# Substitutions at a nanobody interface with TusB

The target is TusB from Endozoicomonadaceae bacterium Pac_P3-11-1: MNTLHIVNKPGSPLALCQRAILPDDGILFIEDGVYCIKENLDDMKNLTQEQSIYCLKTDCQARGIVTIHPHISVIDYDIFVTLSCQYDQVISWF

The starting binder is a 114-residue nanobody: QVQLVESGGGLVQAGGSLRLSCAASGSSLSEYTVGWYRQAPGKQRELVAAIPLKGRIVYADSVKGRFTLSRDNAKNTVYLQMNSLKPEDTAVYYCNVFYLDDYWGQGTQVTVSS

The two are predicted to dock like this:
């Protein structure tokens, strides 16, 4: 079973997600969650390079994010919808 | 700035195959999510397939099992292999490369006759 985890803000949602996420899972940052990709690398160190890490382009643009860690894939909303259908389950951490 | 050139479109009979190419200059495609989109006359542009930096290649339900997306970093090119083509696949196909800004090719016409 593979899960797509959706995180919409920093803090507890990210922390709880990191405790549940498995190596073959994906994590998608949306809304204020995109600030997690700008935060101290300590918040990101619990995620391994085996996990697929995504962020939503429009949320990054709306928040003025200009740089992103190299292994994070920027995706649009159409890719997000299609991607969510290809995981066994989706868990939102809001 | 990335410049994109799509190629490989054309006229094909139903059941046939085409291979589309999206070649880039100005930057390496290995650093970006790359997608193929299509737009038929009078319809909205829709996602066909996309390849993120890491993780799953995504396909629209209408093309799963028939289309295959691949990336050749040495040639700085992304390919869309289209098999078992149907008249419903008739559209202009666009390559899209994005990070925080979008870059689109000019499009290549695919016409599938019944």
């Amino acid at each position: 079973m593979n899960t797509l985890h959706i995180v919409n803000k920093p803090g507890s949602p990210l922390a709880l997600c990191q405790r549940a996420i498995l190596p073959d899972d994906g994590i998608l940052f949306i809304e204020d969650g995109v600030y997690c990709i700008k935060e101290n690398l300590d918040d990101m160190k619990n995620l391994t390079q085996e996990q697929s890490i995504y962020c939503l382009k429009t949320d990054c643009q709306a928040r003025g994010i200009v740089t992103i860690h190299p292994h994070i894939s920027v995706i649009d909303y159409d890719i997000f919808v299609t991607l969510s259908c290809q995981y066994d389950q989706v868990i939102s951490w809001f | 700035q990335v410049q994109l050139v799509e190629s490989g479109g054309g006229l094909v009979q139903a059941g046939g195959s085409l291979r589309l190419s999206c070649a880039a200059s100005g930057s390496s495609l290995s650093e970006y999510t790359v997608g193929w989109y299509r737009q038929a006359p009078g319809k909205q542009r829709e996602l066909v397939a996309a390849i993120p930096l890491k993780g799953r290649i995504v396909y629209a339900d209408s093309v799963k099992g028939r289309f295959t997306l691949s990336r050749d970093n040495a040639k700085n090119t992304v390919y869309l292999q289209m098999n078992s083509l149907k008249p419903e696949d008739t559209a202009v196909y666009y390559c899209n490369v994005f990070y925080l800004d979008d870059y689109w090719g000019q499009g290549t016409q695919v016409t599938v006759s019944s």

The site centres on the target's S73–I75 strand and nearby Y54. Around them lie D76, a helix carrying I79, T82, L83 and Q86, the I65–I72 loop, and helical residues K57 and Q61. Numbering is sequential along each chain and follows no antibody scheme. All structures and binding effects here are computed predictions, not experimental measurements.

## Round 1: T33->H and A50->P

The binder's T33, in CDR1, hydrogen-bonds to the backbone of target V74, while A50, in CDR2, rests against target I79. Once histidine and proline replace them, the predicted interaction weakens sharply.

The variant has no reliable bound pose. Histidine may crowd the target strand and proline may distort the binder's backbone, but their effects cannot be separated. The starting design remains the baseline.

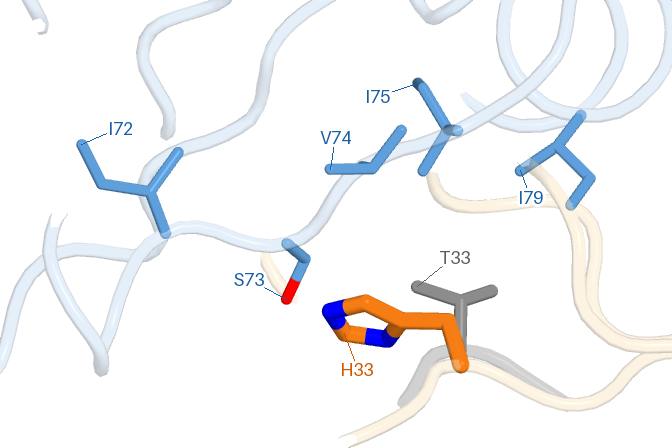
T33->H is overlaid on the baseline pose near target S73, V74 and I75, with the old side chain gray, the new one orange and target residues blue. The close-ups each come from a single predicted structure, whose polar contacts are dashed; some don't hold up in repeat predictions, and the text doesn't count them.

## Round 2: F98->Y

In CDR3, F98 lies against target V74, I75, D76 and I79. The tyrosine version is probably a worse binder and is dropped.

The ring loses V74 but keeps its other neighbours. The added hydroxyl finds no hydrogen-bond partner on the target, so burying it may be costly.

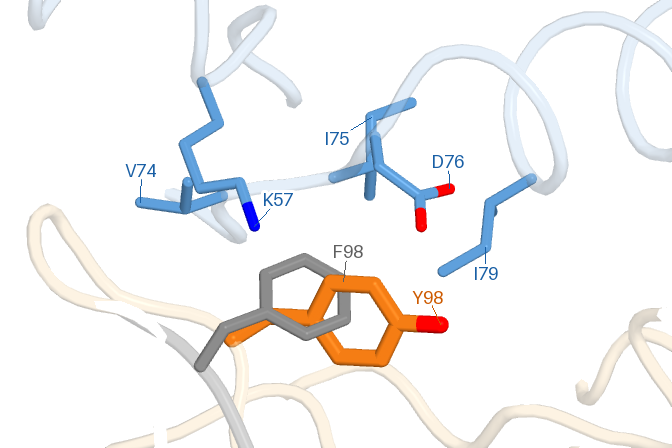
F98->Y is shown beside target V74, I75, D76 and I79.

## Round 3: A50->K

Lysine replaces the small alanine that touches target I79. The variant's predicted affinity sinks far below the baseline, so A50 stays.

No dependable pose emerges. A long, charged side chain probably fits poorly where a methyl group meets a hydrophobic surface.

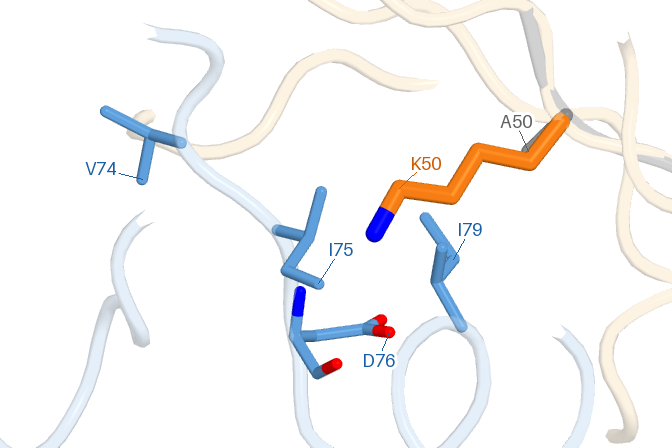
A50->K is overlaid on the baseline pose near target I75, D76 and I79.

## Round 4: T33->R and F98->R

Arginines replace both T33, which bonds to the target's V74 backbone, and F98, which covers V74–D76 and I79. With both in place, modelled binding is much weaker, and neither is kept.

The binder cannot be placed with confidence. Two bulky cations may be too much for this largely nonpolar patch, though either could be responsible.

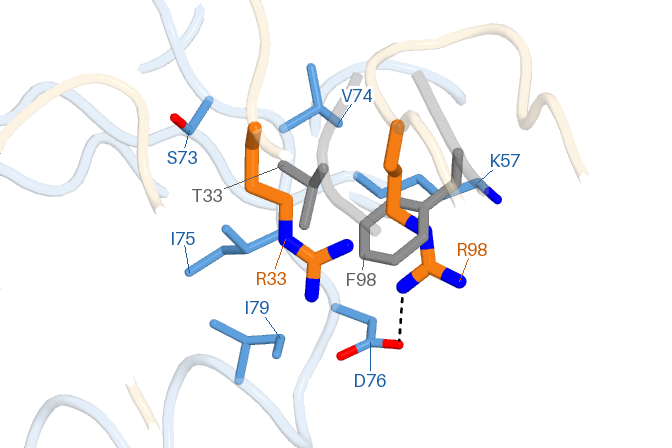
T33->R and F98->R are shown with target S73–D76 and I79.

## Round 5: P52->F and F98->Q

P52, in CDR2, touches only target Y54, while F98 sits over V74–D76 and I79. This pair probably makes a better binder, and it becomes the baseline.

F52 reaches across target Y54, I75, I79 and L83. Q98 stays against I79 and hydrogen-bonds to K57 and to both the side chain and backbone of D76. Elsewhere, binder L47 and L53 gain packing, while L53 and R56 lose hydrogen bonds. Fuller hydrophobic coverage and better polar pairing are both plausible causes, and neither substitution can take sole credit.

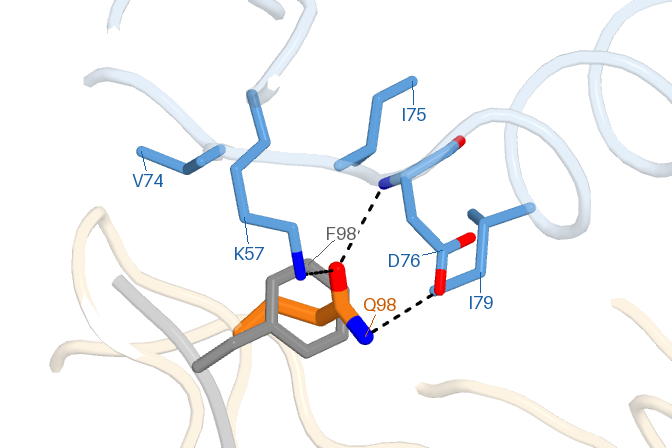
F98->Q is shown with target K57, D76 and I79.

## Round 6: K54->G

In the new baseline, binder K54 hydrogen-bonds to the backbone of target Q51. With glycine there, predicted affinity stays level, and K54 is retained.

G54 makes no lasting contact, but binder L53 regains its backbone bond to target S73. Either that compensates, or the lysine contributes little.

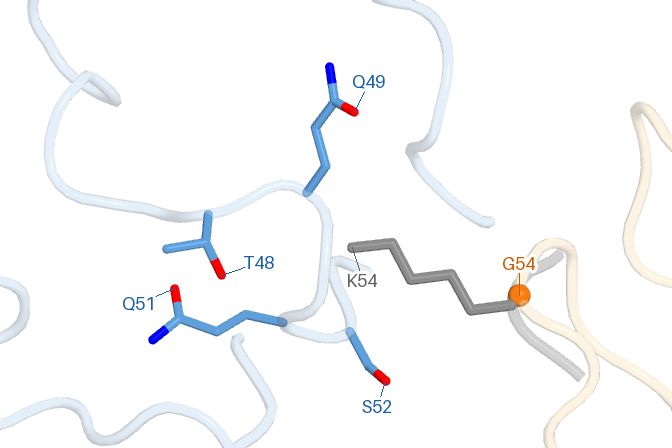
K54->G is shown near target T48, Q49 and Q51.

## Round 7: R56->K and D102->S

Binder R56 leans on target Y87, and D102 forms a salt bridge with target K57. After both substitutions, the computed interaction is about as strong as before, so the baseline stands.

K56 touches target L83 and bonds to Q86, while S102 hydrogen-bonds to K57. These contacts may roughly repay the lost ones.

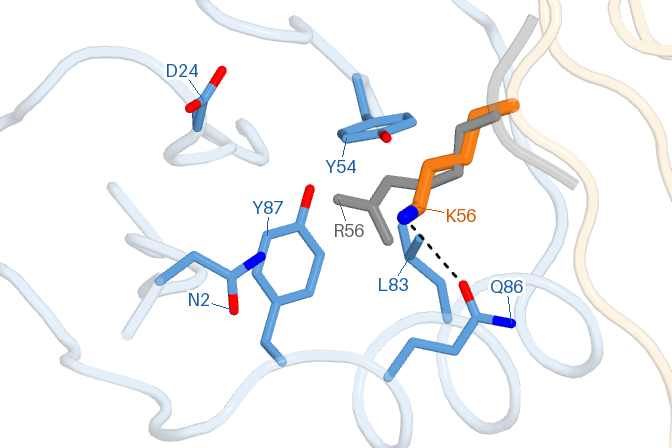
R56->K is shown with target L83, Q86 and Y87.

## Round 8: Y99->W

In the baseline, CDR3 residue Y99 rests on target V74. Tryptophan is predicted to be a neutral change and is not adopted.

The larger ring reaches target I68 as well, which suggests that extra nonpolar contact alone buys little here.

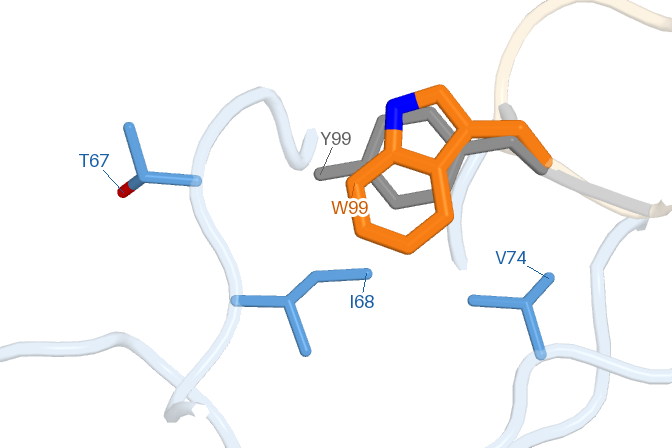
Y99->W is shown beside target I68 and V74.

## Round 9: F52->W and L53->T

Binder F52 covers target Y54, I75, I79 and L83, and L53 lies against H71 and S73. The double variant's predicted affinity falls below the baseline, and it is set aside.

W52 bonds to target S73 but loses I75 and L83, and T53 trades its packing for a bond to Q51. Binder R56 gains a bond to Y54, while K54 and Q98 lose theirs to Q51 and K57. The new polar contacts apparently fail to cover the losses, though the blame cannot be assigned to one substitution.

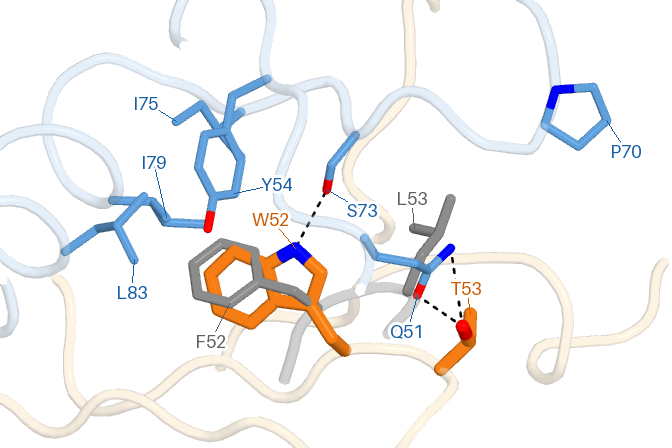
F52->W and L53->T are shown with target Q51, Y54, S73, I75, I79 and L83.

## Round 10: Y99->L

Leucine replaces the aromatic ring that touches target V74. Once it is introduced, modelled binding persists essentially unaltered, and the baseline keeps Y99.

L99 only grazes target K57, so the tyrosine's packing seems to contribute little.

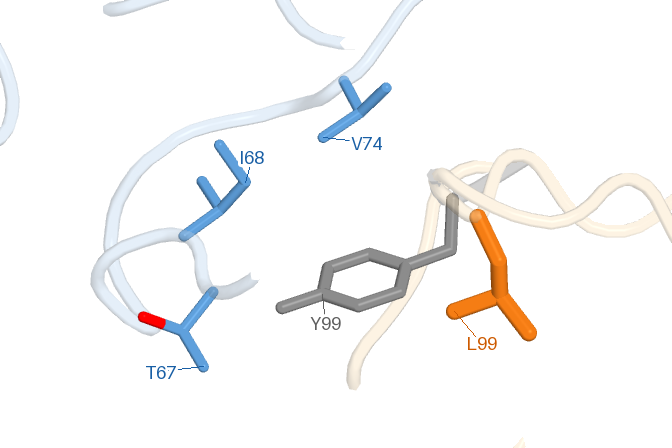
Y99->L is shown near target T67, I68 and V74.

## Round 11: F52->I and L100->N

Binder F52 spans the patch around target I79. L100 nestles against target C60, V66 and I68, with its backbone bonded to Q61. Together the substitutions are predicted to be neutral, and neither is carried forward.

I52 keeps target Y54, I79 and L83, so an aliphatic group may serve here. N100 preserves the Q61 bond, touches V66 and bonds to the I65 backbone. Opposing effects could also be cancelling.

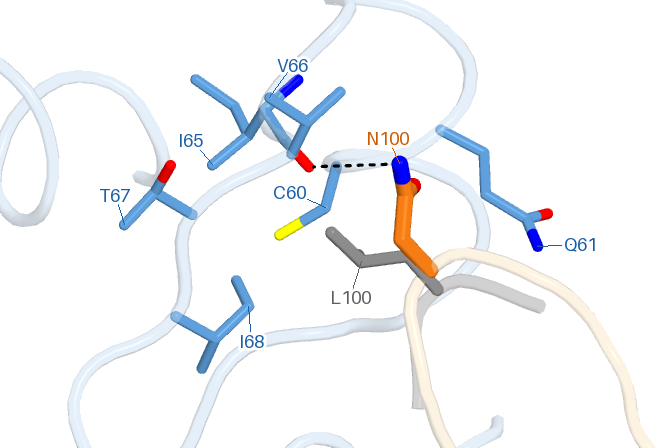
L100->N is shown with target Q61, I65 and V66.

## Round 12: A50->G and K54->L

Binder A50 contacts target I79, and K54 bonds to the Q51 backbone. This variant's expected affinity drops below the baseline, so both originals stay.

G50 loses steady contact, and L54 rests on target E50 without the hydrogen bond. Since removing the lysine is tolerated in round 6, the missing alanine methyl is the likelier cause, although leucine could carry its own penalty.

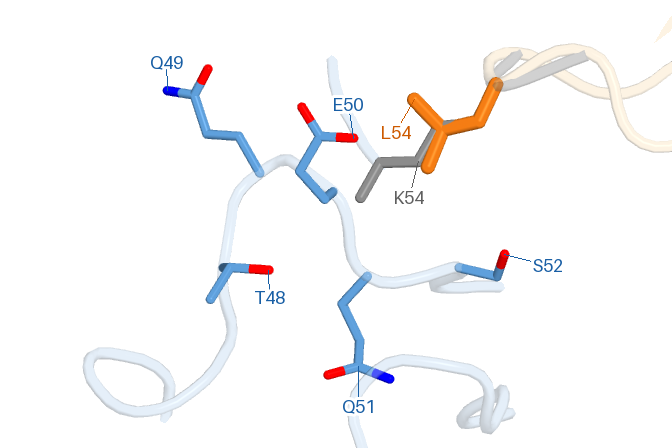
K54->L is shown beside target Q49, E50 and Q51.

## Round 13: T33->G

In this baseline, binder T33 only brushes target S73–I75 and I79. With glycine in its place, the predicted interaction weakens, and T33 is kept.

G33 has no stable contact. Binder Q98 loses its bond to target K57 and its packing against D76, although Y99 gains a bond to the I68 backbone. Threonine may help seat the neighbouring residues.

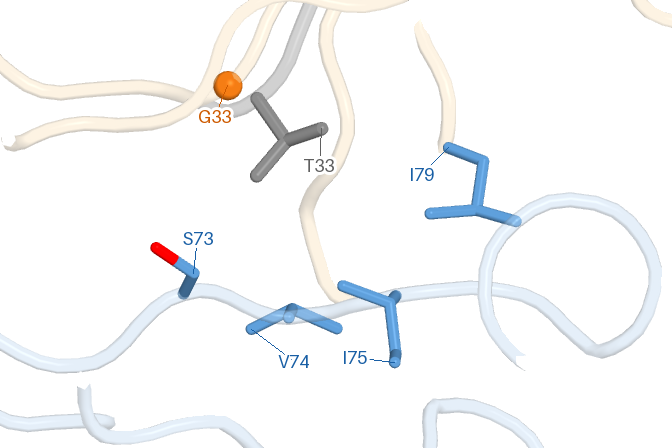
T33->G is shown with target S73, V74, I75 and I79.

## Round 14: L100->E

Glutamate replaces the leucine that touches target C60, V66 and I68 and bonds through its backbone to Q61. The prediction is a neutral change, leaving the baseline as it is.

E100 holds no persistent contact with the target. The contacts do not explain why that loss costs so little.

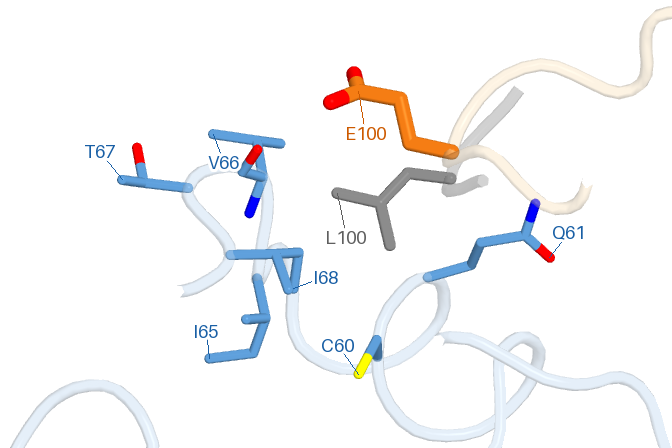
L100->E is shown near target C60, Q61, V66 and I68.

## Round 15: Y99->R

Arginine replaces the tyrosine lying against target V74. The variant's predicted affinity rises above the baseline, and R99 is carried forward.

R99 lies along target I68 and V74 and hydrogen-bonds to the backbones of I68, H69 and I72. Binder F52 and L53 also gain contacts with S73, while Q98 leaves I79. The guanidinium group probably suits the loop's carbonyl oxygens, engaging them together as tyrosine, tryptophan and leucine cannot.

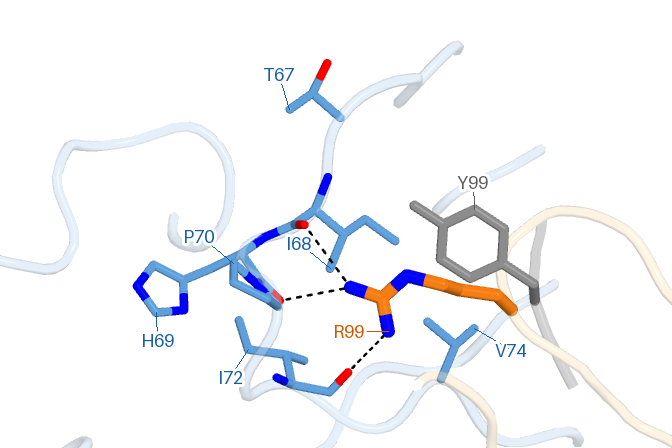
Y99->R is shown with target I68, H69, I72 and V74.

## Round 16: L100->F

Binder L100 still sits against target C60, V66 and I68. Once phenylalanine is introduced, computed binding holds about steady, so leucine stays.

F100 additionally reaches target I65 and V74, but binder R99 loses its hold on I68 and H69. One change may offset the other, or position 100 may simply matter little.

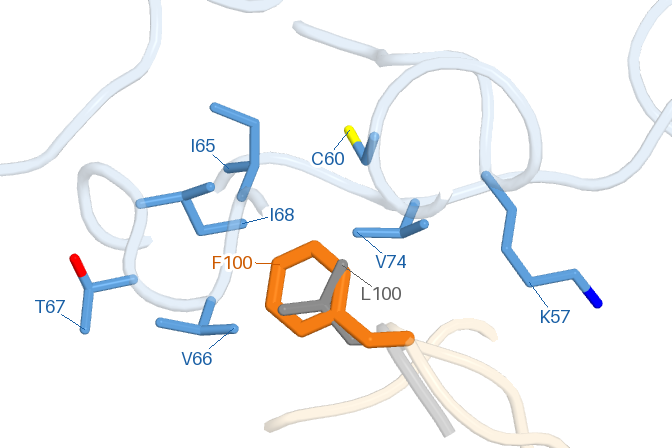
L100->F is shown among target C60, I65, V66, I68 and V74.

## Round 17: R99->E

This substitution reverses the charge of the residue bonded to the target backbone at I68, H69 and I72. The result is probably a worse binder, and R99 stays.

E99 merely skims target K57, and binder T33 and L53 lose their bonds to V74 and S73. Glutamate cannot donate hydrogen bonds to carbonyls, which supports the reading of round 15.

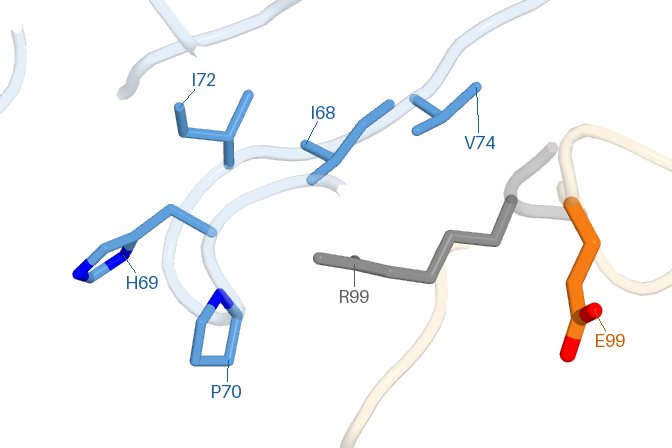
R99->E is shown near target I68, H69 and I72.

## The final design and what TusB wants

The best design carries P52->F, F98->Q and Y99->R. It has a confidently modelled interface and is predicted to bind far better than the start.

Its sequence is: QVQLVESGGGLVQAGGSLRLSCAASGSSLSEYTVGWYRQAPGKQRELVAAIFLKGRIVYADSVKGRFTLSRDNAKNTVYLQMNSLKPEDTAVYYCNVQRLDDYWGQGTQVTVSS

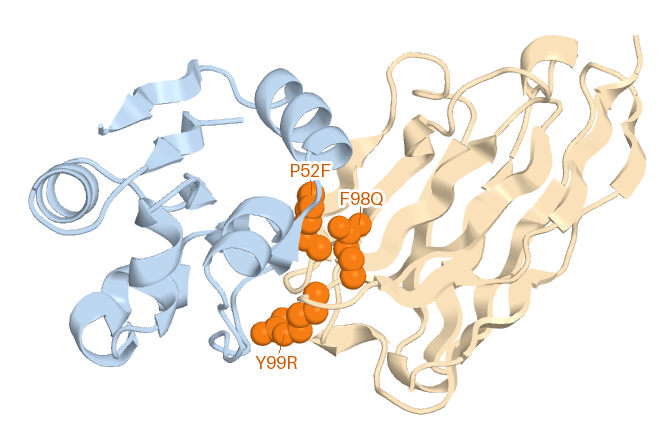
The final complex shows the target in pale blue and the binder in pale orange, with the substituted side chains as orange spheres.

The predictions favor a hydrophobic side chain at binder position 52, covering target Y54, I79 and L83, together with glutamine at 98 to pair with target K57 and D76. At 99 they favor arginine, a long hydrogen-bond donor that reaches the backbone of the target's I68–I72 loop. Near the target's central strand and I79, they favor keeping the binder's small T33 and A50.

Binder positions 54, 56, 100 and 102 look more forgiving, although nothing tried there improves predicted binding. The changes to avoid are glycine at 33, lysine at 50, tyrosine at 98 and glutamate at 99. Bulky residues at 33, proline or glycine at 50, tryptophan at 52 and arginine at 98 are also suspect, though each appears only alongside another substitution.